# Reading an antibody interface with a Wolbachia toxin

Target, a type II toxin-antitoxin system RelE/ParE family toxin from Wolbachia: MKKSGEKSYLVRCDRRVLKKHIPALPARIRPIIVDFIDNDLAIDPLSAGKKLHGEFEGYRRAGINTYRIIYSVDTAERTVDVVSAKHRQGVYKQSLKKTKKR

Starting antibody Fv (heavy chain H:, light chain L:, each numbered sequentially; unprefixed residues are the target's): VH: EVQLVESGGGVVQPGGSLRLSCAASGFTSDDYGEHWVRQAPGKGLEWVSVILVPLGLTYYADSVKGRFSISRDDSKNSLYLQMNSLRTEDTALYYCAKSEWLDDFVSLPSALDLDVWGQGTTVTVSS VL: QSVLTQPPSASGTPGQRVTISCSGSSSNIGFYYVNWYQQLPGTAPKLLIYSNNKRPSGVPDRFSGSKSGTSASLAISGLQSEDEADYYCAATDTVKGPVFGGGTKLTVL

Here is the predicted structure of the unmutated complex.
């Protein structure tokens, strides 16, 4: 289903995900998380995880082992924005301020 | 402002090796990808390789895969390209370039926001 | 030839609008963002447009990019003699990774 599935969403990562979250993961896990982000989220982000509610409204969560990926989907622009990739115990401590406009 | 300076170019025979260096000067750059791009005499640009800085992931053009190796030394703020088994078609001006954070979000494995470039170093492979 | 096809040359007179096309496929321009680079004679390339249509700081607003389907276009309005340069489109390709177009030599008449 994934790899040779057709990618239909352009996946983007927040600066903190690439600079902080993924490098903090164990070295054996990093390629697995990057592969999921580049493939599973690009192919079918709506099925790859489930909707979050409350203070994380508008985001979805996917799980890989004990790790969680928080992302949003823009179906009109066909983009996926990954905002967190952390161990499940720490993933909800982050502020998901939409940060940066300005 | 970041300035990039390449060095290590020269003339080698086919089958030879060279190691290119790219030193950054100025205050610390906040980048997510560091690249080598080459330009054969009178020709267009050809991407060669990238290292994604925070992740340490490396990618190579098919034309150099298995022969070239990209690496960096954080302590020296330097990027390297080890070129082995050189061929005449590797003759080119080699640029280093960096993708700085122009937006809050970047796509993997996009490598193409090359907003800082060096002046290039020439590699000539001839017998 | 290049995965991304550009016309080898283009020309215009000062003040005119010139467009440079970049034709690709669903495996590159149809899926990934397009960037444009300007290379003045004897100099390194300079990033002109990123993410299809965004300009880095310092690039005049007379440069604009657009994308439709598997093609992209760079437009230069108010053409000036200093715009005489080579222009390259670039995008990631699913199979080949990052690729540049073959380049377009723009002459200002």
């Amino acid at each position: 289903m994934k790899k040779s599935g057709e990618k239909s969403y352009l996946v983007r990562c927040d600066r903190r995900v690439l600079k902080k979250h993924i490098p903090a993961l164990p070295a054996r896990i990093r390629p697995i998380i990057v592969d999921f982000i580049d493939n599973d989220l690009a192919i079918d982000p709506l099925s790859a995880g489930k909707k979050l509610h409350g203070e994380f409204e508008g985001y979805r969560r996917a799980g890989i082992n004990t790790y969680r990926i928080i992302y949003s989907v823009d179906t009109a622009e066909r983009t996926v924005d990954v905002v967190s990739a952390k161990h499940r115990q720490g993933v909800y401590k982050q502020s998901l301020k939409k940060t940066k406009k300005r | 402002e970041v300035q990039l300076v390449e060095s290590g170019g020269g003339v080698v025979q086919p089958g030879g090796s060279l190691r290119l260096s790219c030193a950054a000067s100025g205050f610390t750059s906040d980048d997510y990808g560091e690249h080598w791009v080459r330009q054969a005499p009178g020709k267009g640009l050809e991407w060669v390789s990238v290292i994604l800085v925070p992740l340490g992931l490396t990618y190579y053009a098919d034309s150099v895969k298995g022969r070239f190796s990209i690496s960096r030394d954080d302590s020296k703020n330097s990027l390297y390209l080890q070129m082995n088994s050189l061929r005449t078609e590797d003759t080119a001006l080699y640029y280093c370039a960096k993708s700085e954070w122009l937006d809050d979000f970047v796509s993997l494995p996009s490598a193409l926001d090359l907003d800082v470039w060096g002046q290039g170093t020439t590699v000539t492979v001839s017998s | 030839q290049s995965v991304l096809t550009q016309p080898p040359s283009a020309s215009g007179t000062p003040g005119q609008r010139v467009t440079i096309s970049c034709s690709g496929s669903s495996s590159n321009i149809g899926f990934y963002y397009v960037n444009w680079y300007q290379q003045l004679p004897g100099t390194a390339p300079k990033l002109l447009i990123y993410s299809n249509n965004k300009r880095p700081s310092g690039v005049p607003d007379r440069f604009s990019g657009s994308k439709s389907g598997t093609s992209a276009s760079l437009a230069i309005s108010g053409l000036q003699s200093e715009d005489e340069a080579d222009y390259y489109c670039a995008a990631t390709d699913t199979v080949k990774g990052p690729v540049f177009g073959g380049g377009t030599k723009l002459t200002v008449l």

Every structure and binding effect described here is computed, and none has been measured.

## Trial 1

Problem: H:Asp104 forms a backbone hydrogen bond with Arg15, H:Phe105 lies against Arg12, Cys13, Asp14, Asp81 and Val83, and H:Ser107 touches Leu10. What does H:p.Asp104Tyr + H:p.Phe105Tyr + H:p.Ser107His do?

Solution: The combination is predicted to be severely damaging, and no reliable pose emerges. Larger side chains may crowd this stretch of CDR-H3, though none can be blamed individually.

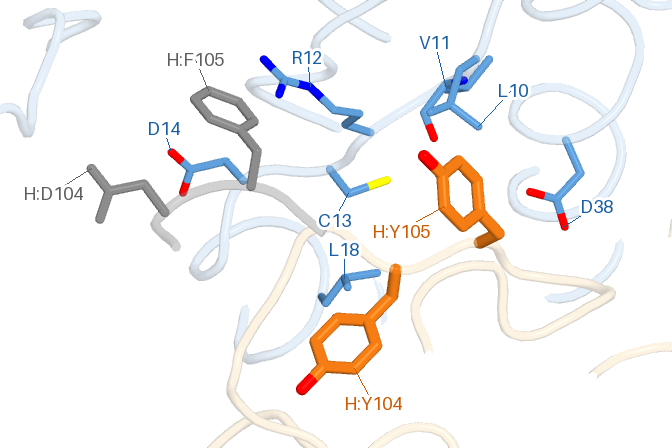
H:p.Phe105Tyr and H:p.Asp104Tyr laid onto the earlier pose near Arg12, Cys13 and Asp14, with old side chains gray, new ones orange and target residues blue. Only one of the repeated predictions is pictured each time, with dashes for its possible hydrogen bonds; only those that persist from model to model count as bonds in the text.

## Trial 2

Problem: L:Phe31 covers Lys7 through Leu10, while L:Tyr33 touches Leu10 and hydrogen-bonds to Arg12. How does H:p.Phe105Pro + L:p.Phe31Arg + L:p.Tyr33Asn fare?

Solution: Severe damage is predicted, with no dependable placement of the binder. Proline may distort the loop just as aromatic contacts disappear from both chains.

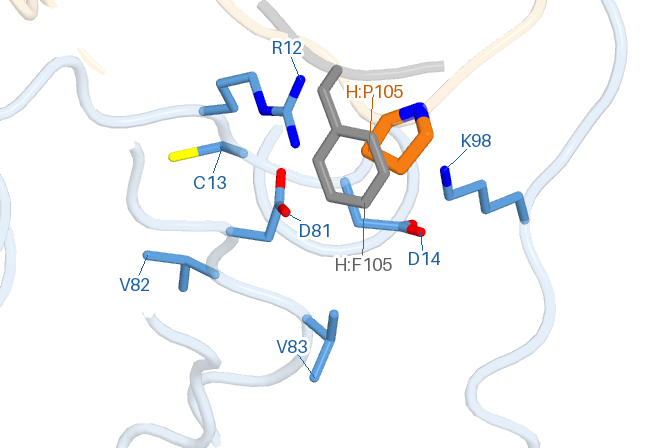
H:p.Phe105Pro beside Arg12, Cys13, Asp14 and Asp81.

## Trial 3

Problem: H:Ser107 and L:Tyr32 both rest on Leu10. What follows from H:p.Ser107Thr + L:p.Tyr32Gln?

Solution: The pair is predicted to be tolerated, without displacing the incumbent, the best design so far. H:Thr107 keeps the contact while L:Gln32 only grazes Leu10, suggesting that this ring is dispensable.

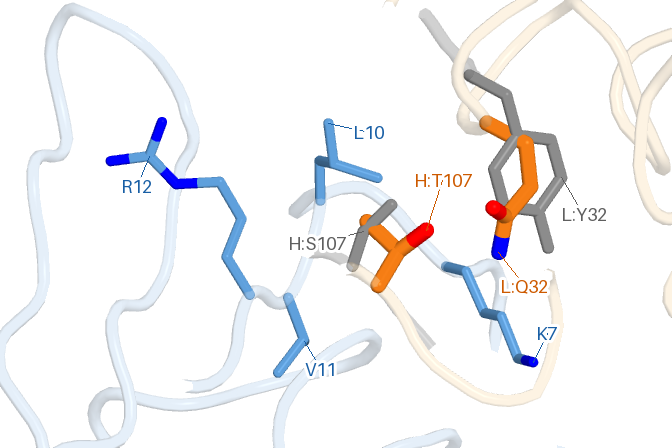
H:p.Ser107Thr and L:p.Tyr32Gln around Leu10.

## Trial 4

Problem: H:Asp104 bonds to Arg15, H:Phe105 covers the patch around Arg12, and L:Phe31 lies along Lys7 through Leu10. What about H:p.Asp104Ala + H:p.Phe105His + L:p.Phe31Met?

Solution: These mutations are predicted to be severely damaging and leave the pose uncertain. Each heavy loss so far replaces H:Phe105, which hints that it matters without isolating it.

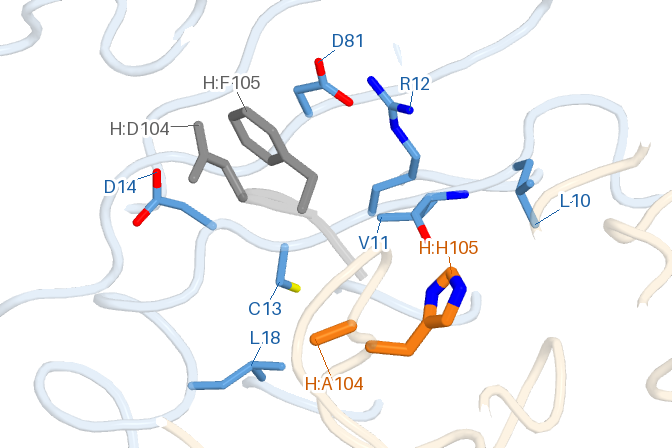
H:p.Phe105His and H:p.Asp104Ala laid onto the earlier pose near Arg12, Cys13 and Asp14.

## Trial 5

Problem: H:Trp101 lies against Arg15, Leu18 and Lys19, near H:Phe105 on the Arg12 patch and H:Ser107 on Leu10. How does the interface respond to H:p.Trp101Gln + H:p.Phe105Asn + H:p.Ser107Phe?

Solution: The prediction is plainly damaging. The pose shifts, H:Gln101 and H:Asn105 make only faint contact, and H:Asp104 loses its backbone bond. H:Phe107 reaches Cys13, Leu18, Val34 and Asp38, apparently too little to offset the lost nonpolar packing.

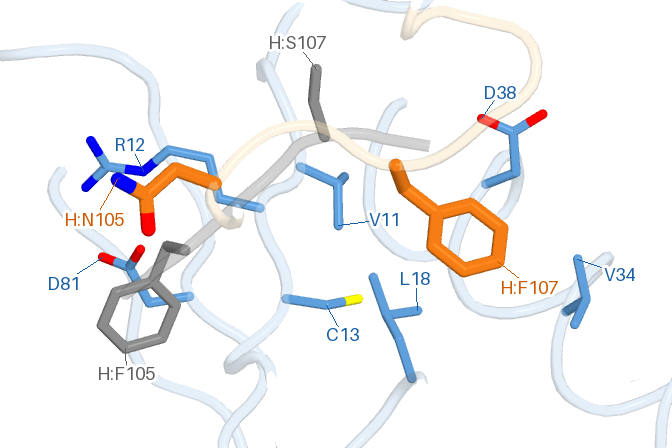
H:p.Phe105Asn and H:p.Ser107Phe among Arg12, Cys13, Leu18 and Val34.

## Trial 6

Problem: H:Trp101 meets the helix at Arg15, Leu18 and Lys19, and L:Phe31 spans Lys7 through Leu10. What is the effect of H:p.Trp101Phe + L:p.Phe31Arg?

Solution: Both together are predicted to be tolerated, and the incumbent stays. H:Phe101 keeps the same partners, and H:Tyr32 gains Leu18. L:Arg31 touches Lys7 despite their like charges. Neither original ring seems essential.

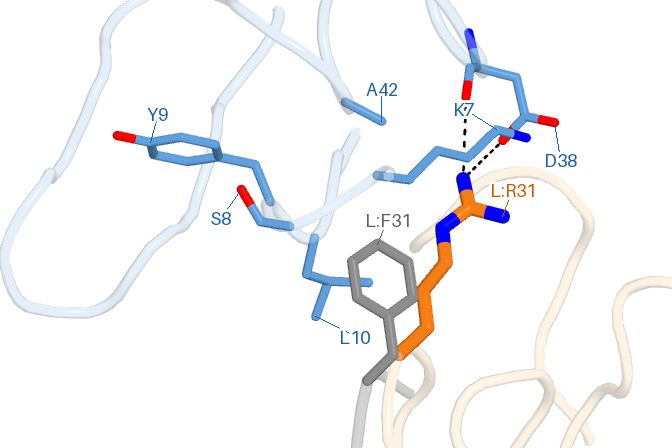
L:p.Phe31Arg beside Lys7, Ser8, Tyr9 and Leu10.

## Trial 7

Problem: H:Pro54 touches Leu18, H:Trp101 sits on the same helix, and H:Ser107 meets Leu10. Where does H:p.Pro54Asp + H:p.Trp101Met + H:p.Ser107Pro lead?

Solution: The set is predicted to be advantageous and becomes the incumbent. H:Asp54 touches Pro23 and forms a salt bridge with Lys19, replacing the one from H:Asp30. H:Met101 retains the helix packing and adds a backbone hydrogen bond to Arg15, while H:Pro107 only brushes the target.

The backbones of H:Ser29 and H:Asp31 now bond to Lys19, and H:Tyr32 meets Leu18. A closer fit around the helix may explain the shared gain.

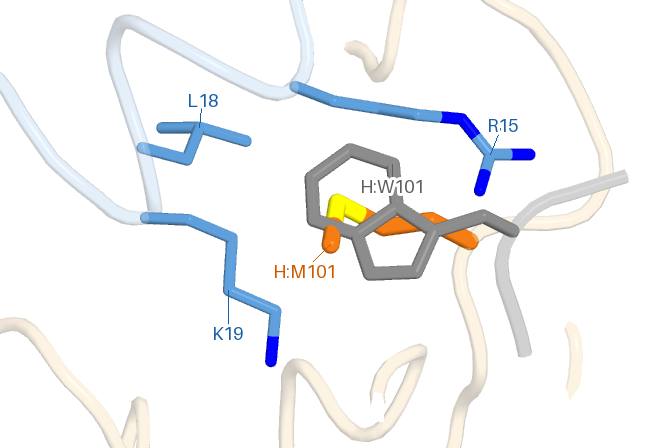
H:p.Trp101Met against Arg15, Leu18 and Lys19.

## Trial 8

Problem: H:Asp30 forms a salt bridge with Arg15, and L:Tyr33 touches Leu10 and bonds to Arg12. What happens with H:p.Asp30Ala + L:p.Tyr33Asn?

Solution: The changes are predicted to be tolerated but are not kept. Both new residues make only slight contact, H:Leu108 loses a backbone bond with Val11, and H:Leu57 gains Pro31. The lost polar interactions may be worth little because water competes for them.

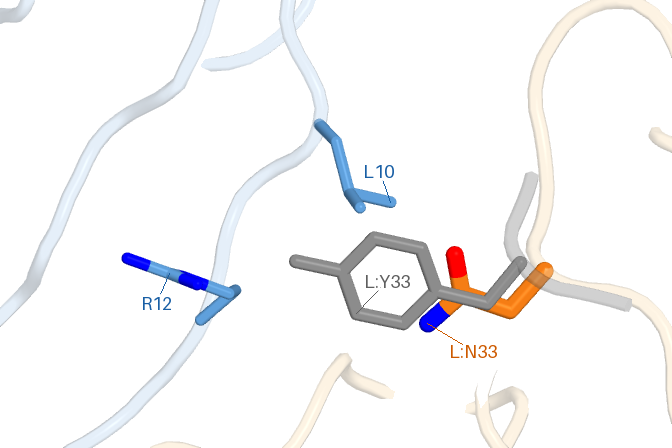
L:p.Tyr33Asn near Leu10 and Arg12.

## Trial 9

Problem: H:Leu55 rests on Ile22, while L:Thr94 has no stable partner. Does H:p.Leu55Ile + L:p.Thr94Asn change anything?

Solution: An advantageous effect is predicted, and both mutations carry forward. H:Ile55 still meets Ile22, and L:Asn94 grazes Lys7. These small differences do not explain the gain.

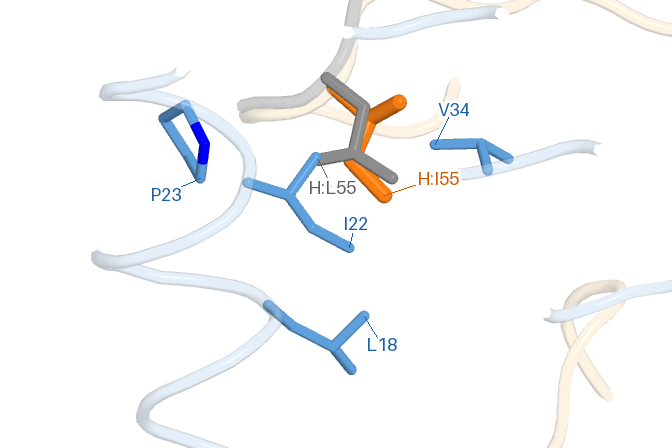
H:p.Leu55Ile near Leu18, Ile22, Pro23 and Val34.

## Trial 10

Problem: The H:Ser29 backbone and H:Asp54 side chain hold Lys19, and H:Phe105 covers its patch, now including Thr99. What comes of H:p.Ser29Gly + H:p.Asp54Ser + H:p.Phe105Leu?

Solution: This variant is predicted to be tolerated, leaving the incumbent in place. H:Gly29 and H:Asp31 no longer bond to Lys19, but H:Ser54 bonds to the Leu18 backbone. H:Leu105 keeps Arg12 and Asp81, so a sizeable nonpolar side chain may suffice without a ring.

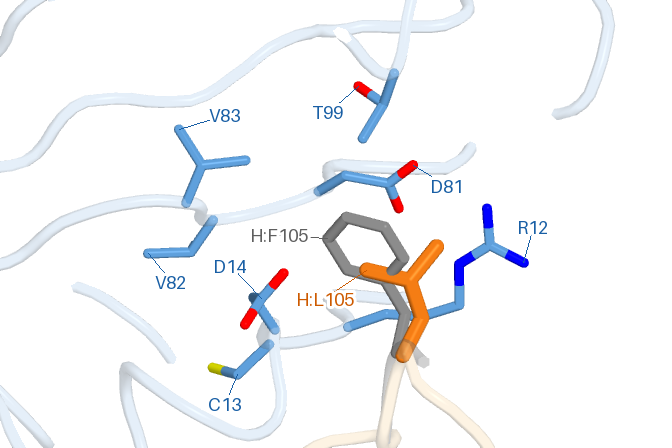
H:p.Phe105Leu beside Arg12, Asp81 and Val83.

## Trial 11

Problem: H:Tyr32 and H:Val106 touch Leu18, H:Val106 also pairs with the Cys13 backbone, and H:Asp54 bridges to Lys19. How does H:p.Tyr32Met + H:p.Asp54Lys + H:p.Val106Ile compare?

Solution: Even with a charge reversal, it is predicted to be tolerated, and the incumbent stands. H:Met32 and H:Ile106 preserve their contacts, while H:Lys54 keeps only Pro23. The Lys19 salt bridge again appears optional.

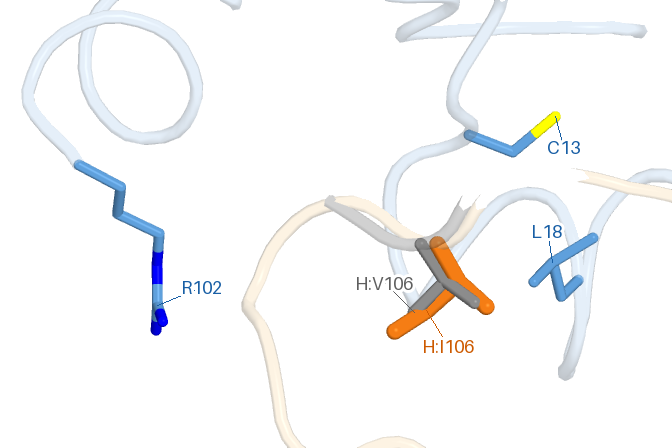
H:p.Val106Ile near Cys13 and Leu18.

## Trial 12

Problem: H:Leu108 touches Cys13 and pairs with the Val11 backbone, H:Pro109 brushes Asp38, and L:Val95 makes no lasting contact. What does H:p.Leu108Ile + H:p.Pro109Arg + L:p.Val95Ser bring?

Solution: The trio is predicted to be advantageous and forms the new incumbent. H:Ile108 trades the old contacts for Leu18 and Val34. H:Arg109 lies on Val34 and forms a salt bridge with Asp38, while L:Ser95 stays clear. Nonpolar packing beside a complementary charge plausibly helps, although no mutation is tested alone.

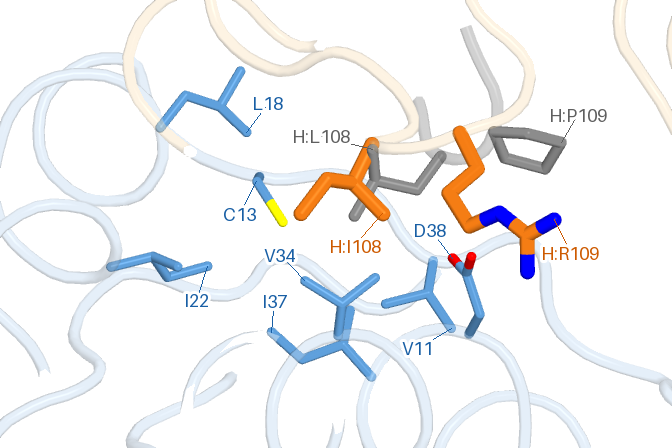
H:p.Leu108Ile and H:p.Pro109Arg near Leu18, Val34 and Asp38.

## Trial 13

Problem: H:Val53 has no steady contact, whereas L:Phe31 spans Lys7 through Leu10. What results from H:p.Val53Ile + L:p.Phe31Val?

Solution: The pair joins the incumbent, since it is predicted to be advantageous. H:Ile53 stays off the target, and L:Val31 touches only Ser8. H:Asp104 regains its backbone bond with Arg15 and L:Asn94 settles against Lys7, although L:Tyr32 loses a bond to Lys7 and H:Ile55 loses packing on Arg30. The smaller side chain may let neighboring loops seat better.

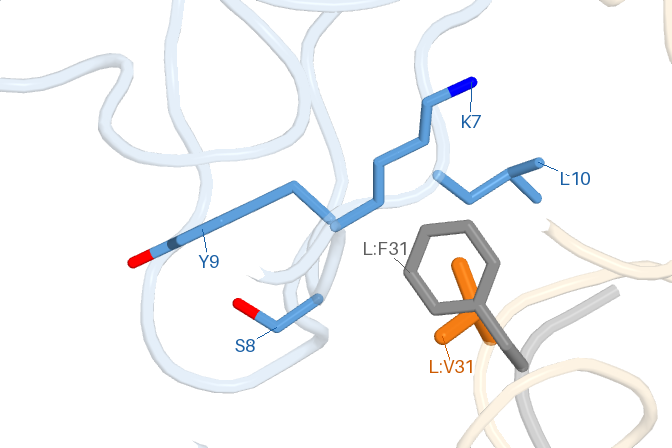
L:p.Phe31Val beside Lys7, Ser8, Tyr9 and Leu10.

## Trial 14

Problem: H:Asp31 bonds to Lys19 through its backbone, and neither L:Thr92 nor L:Lys96 steadily touches the target. How is H:p.Asp31Ser + L:p.Thr92Ala + L:p.Lys96Leu received?

Solution: The mutations are predicted to be tolerated and are not adopted. H:Ser31 keeps the bond, which presumably needs no particular side chain, and the light-chain positions remain out of contact.

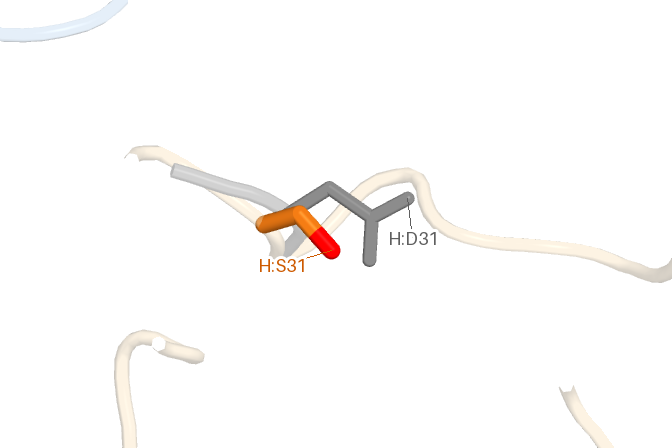
H:p.Asp31Ser, with no target residue close enough to draw.

## Trial 15

Problem: H:Ser110 skims Leu10, and L:Lys96 has no regular partner. What should we expect from H:p.Ser110Ala + L:p.Lys96Leu?

Solution: A neutral effect is predicted, so the incumbent remains. Neither replacement holds a contact, consistent with both positions being peripheral.

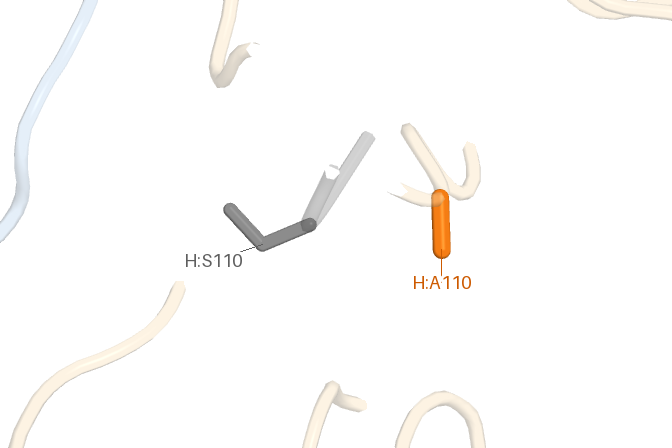
H:p.Ser110Ala, with the old binder laid onto the new pose and no target residue near enough to draw.

## Trial 16

Problem: In CDR-H1, H:Thr28 has no stable contact, the H:Ser29 backbone bonds to Lys19, and H:Tyr32 touches Leu18. What does H:p.Thr28Ser + H:p.Ser29Phe + H:p.Tyr32Phe do?

Solution: The set is predicted to be tolerated, with no change of incumbent. H:Phe29 keeps the backbone bond and H:Phe32 keeps Leu18, so the tyrosine hydroxyl seems unnecessary. H:Arg109 also comes near the like-charged Lys7.

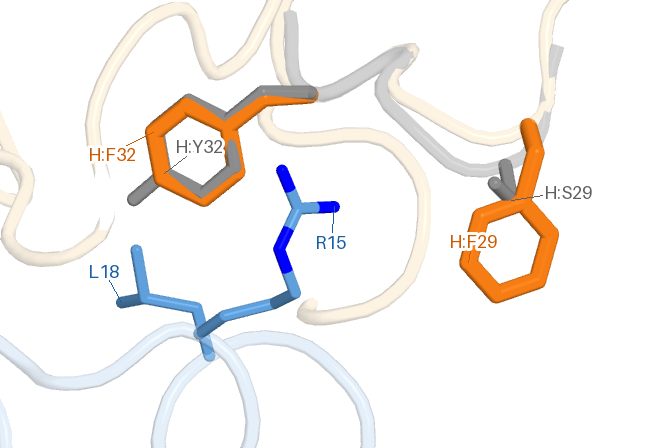
H:p.Ser29Phe and H:p.Tyr32Phe near Arg15 and Leu18.

## Trial 17

Problem: L:Val31 touches Ser8, while L:Tyr33 lies on Leu10 and Arg12 and bonds to the latter. How does L:p.Val31Gly + L:p.Tyr33Arg turn out?

Solution: It is predicted to be severely damaging and is discarded. L:Gly31 only grazes Leu10, and L:Arg33 puts positive charge beside Arg12. H:Val106 and H:Ile108 lose Leu18, and H:Arg109 loses its packing on Asp38. Since asparagine is tolerated at L:33 in trial 8, repulsion is a likelier cause than losing tyrosine, though glycine may also loosen the loop.

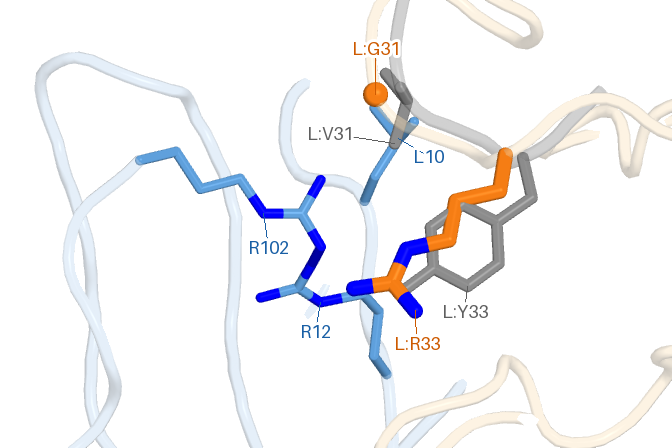
L:p.Tyr33Arg and L:p.Val31Gly near Leu10 and Arg12, with the old binder laid onto the new pose.

## What this target wants

The overall best design comes from trial 13 and includes the mutations of trials 7, 9 and 12. It has a confidently modelled interface and is predicted to be strongly advantageous over the start.

Final sequence: VH: EVQLVESGGGVVQPGGSLRLSCAASGFTSDDYGEHWVRQAPGKGLEWVSVILIDIGLTYYADSVKGRFSISRDDSKNSLYLQMNSLRTEDTALYYCAKSEMLDDFVPIRSALDLDVWGQGTTVTVSS VL: QSVLTQPPSASGTPGQRVTISCSGSSSNIGVYYVNWYQQLPGTAPKLLIYSNNKRPSGVPDRFSGSKSGTSASLAISGLQSEDEADYYCAATDNSKGPVFGGGTKLTVL

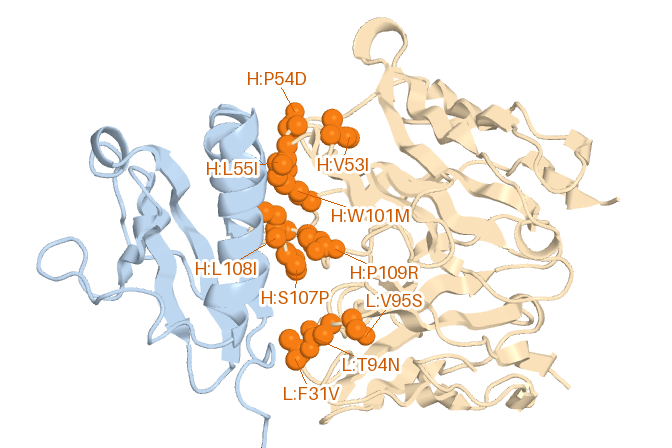
The whole final complex, with the target pale blue, the binder pale orange and side chains that differ from the start as orange spheres.

The predictions favor an interface centered on CDR-H3, with H:104 and H:106 pairing backbone to backbone with Arg15 and Cys13. Between them, H:105 suits phenylalanine or leucine against Arg12 and Asp81.

They also favor nonpolar cover for the helices: methionine or an aromatic residue at H:101 and H:32 near Leu18, valine or isoleucine at H:106, isoleucine at H:55 on Ile22, and isoleucine at H:108 on Leu18 and Val34. Arginine at H:109 complements Asp38. The acidic residues at H:30 and H:54 suit Arg15 and Lys19 but appear replaceable, and valine is enough at L:31.

The predictions argue against polar residues or proline at H:105, and against positive charge at L:33 beside Arg12. Both cautions rest on combined mutations, so the individual blame remains an inference.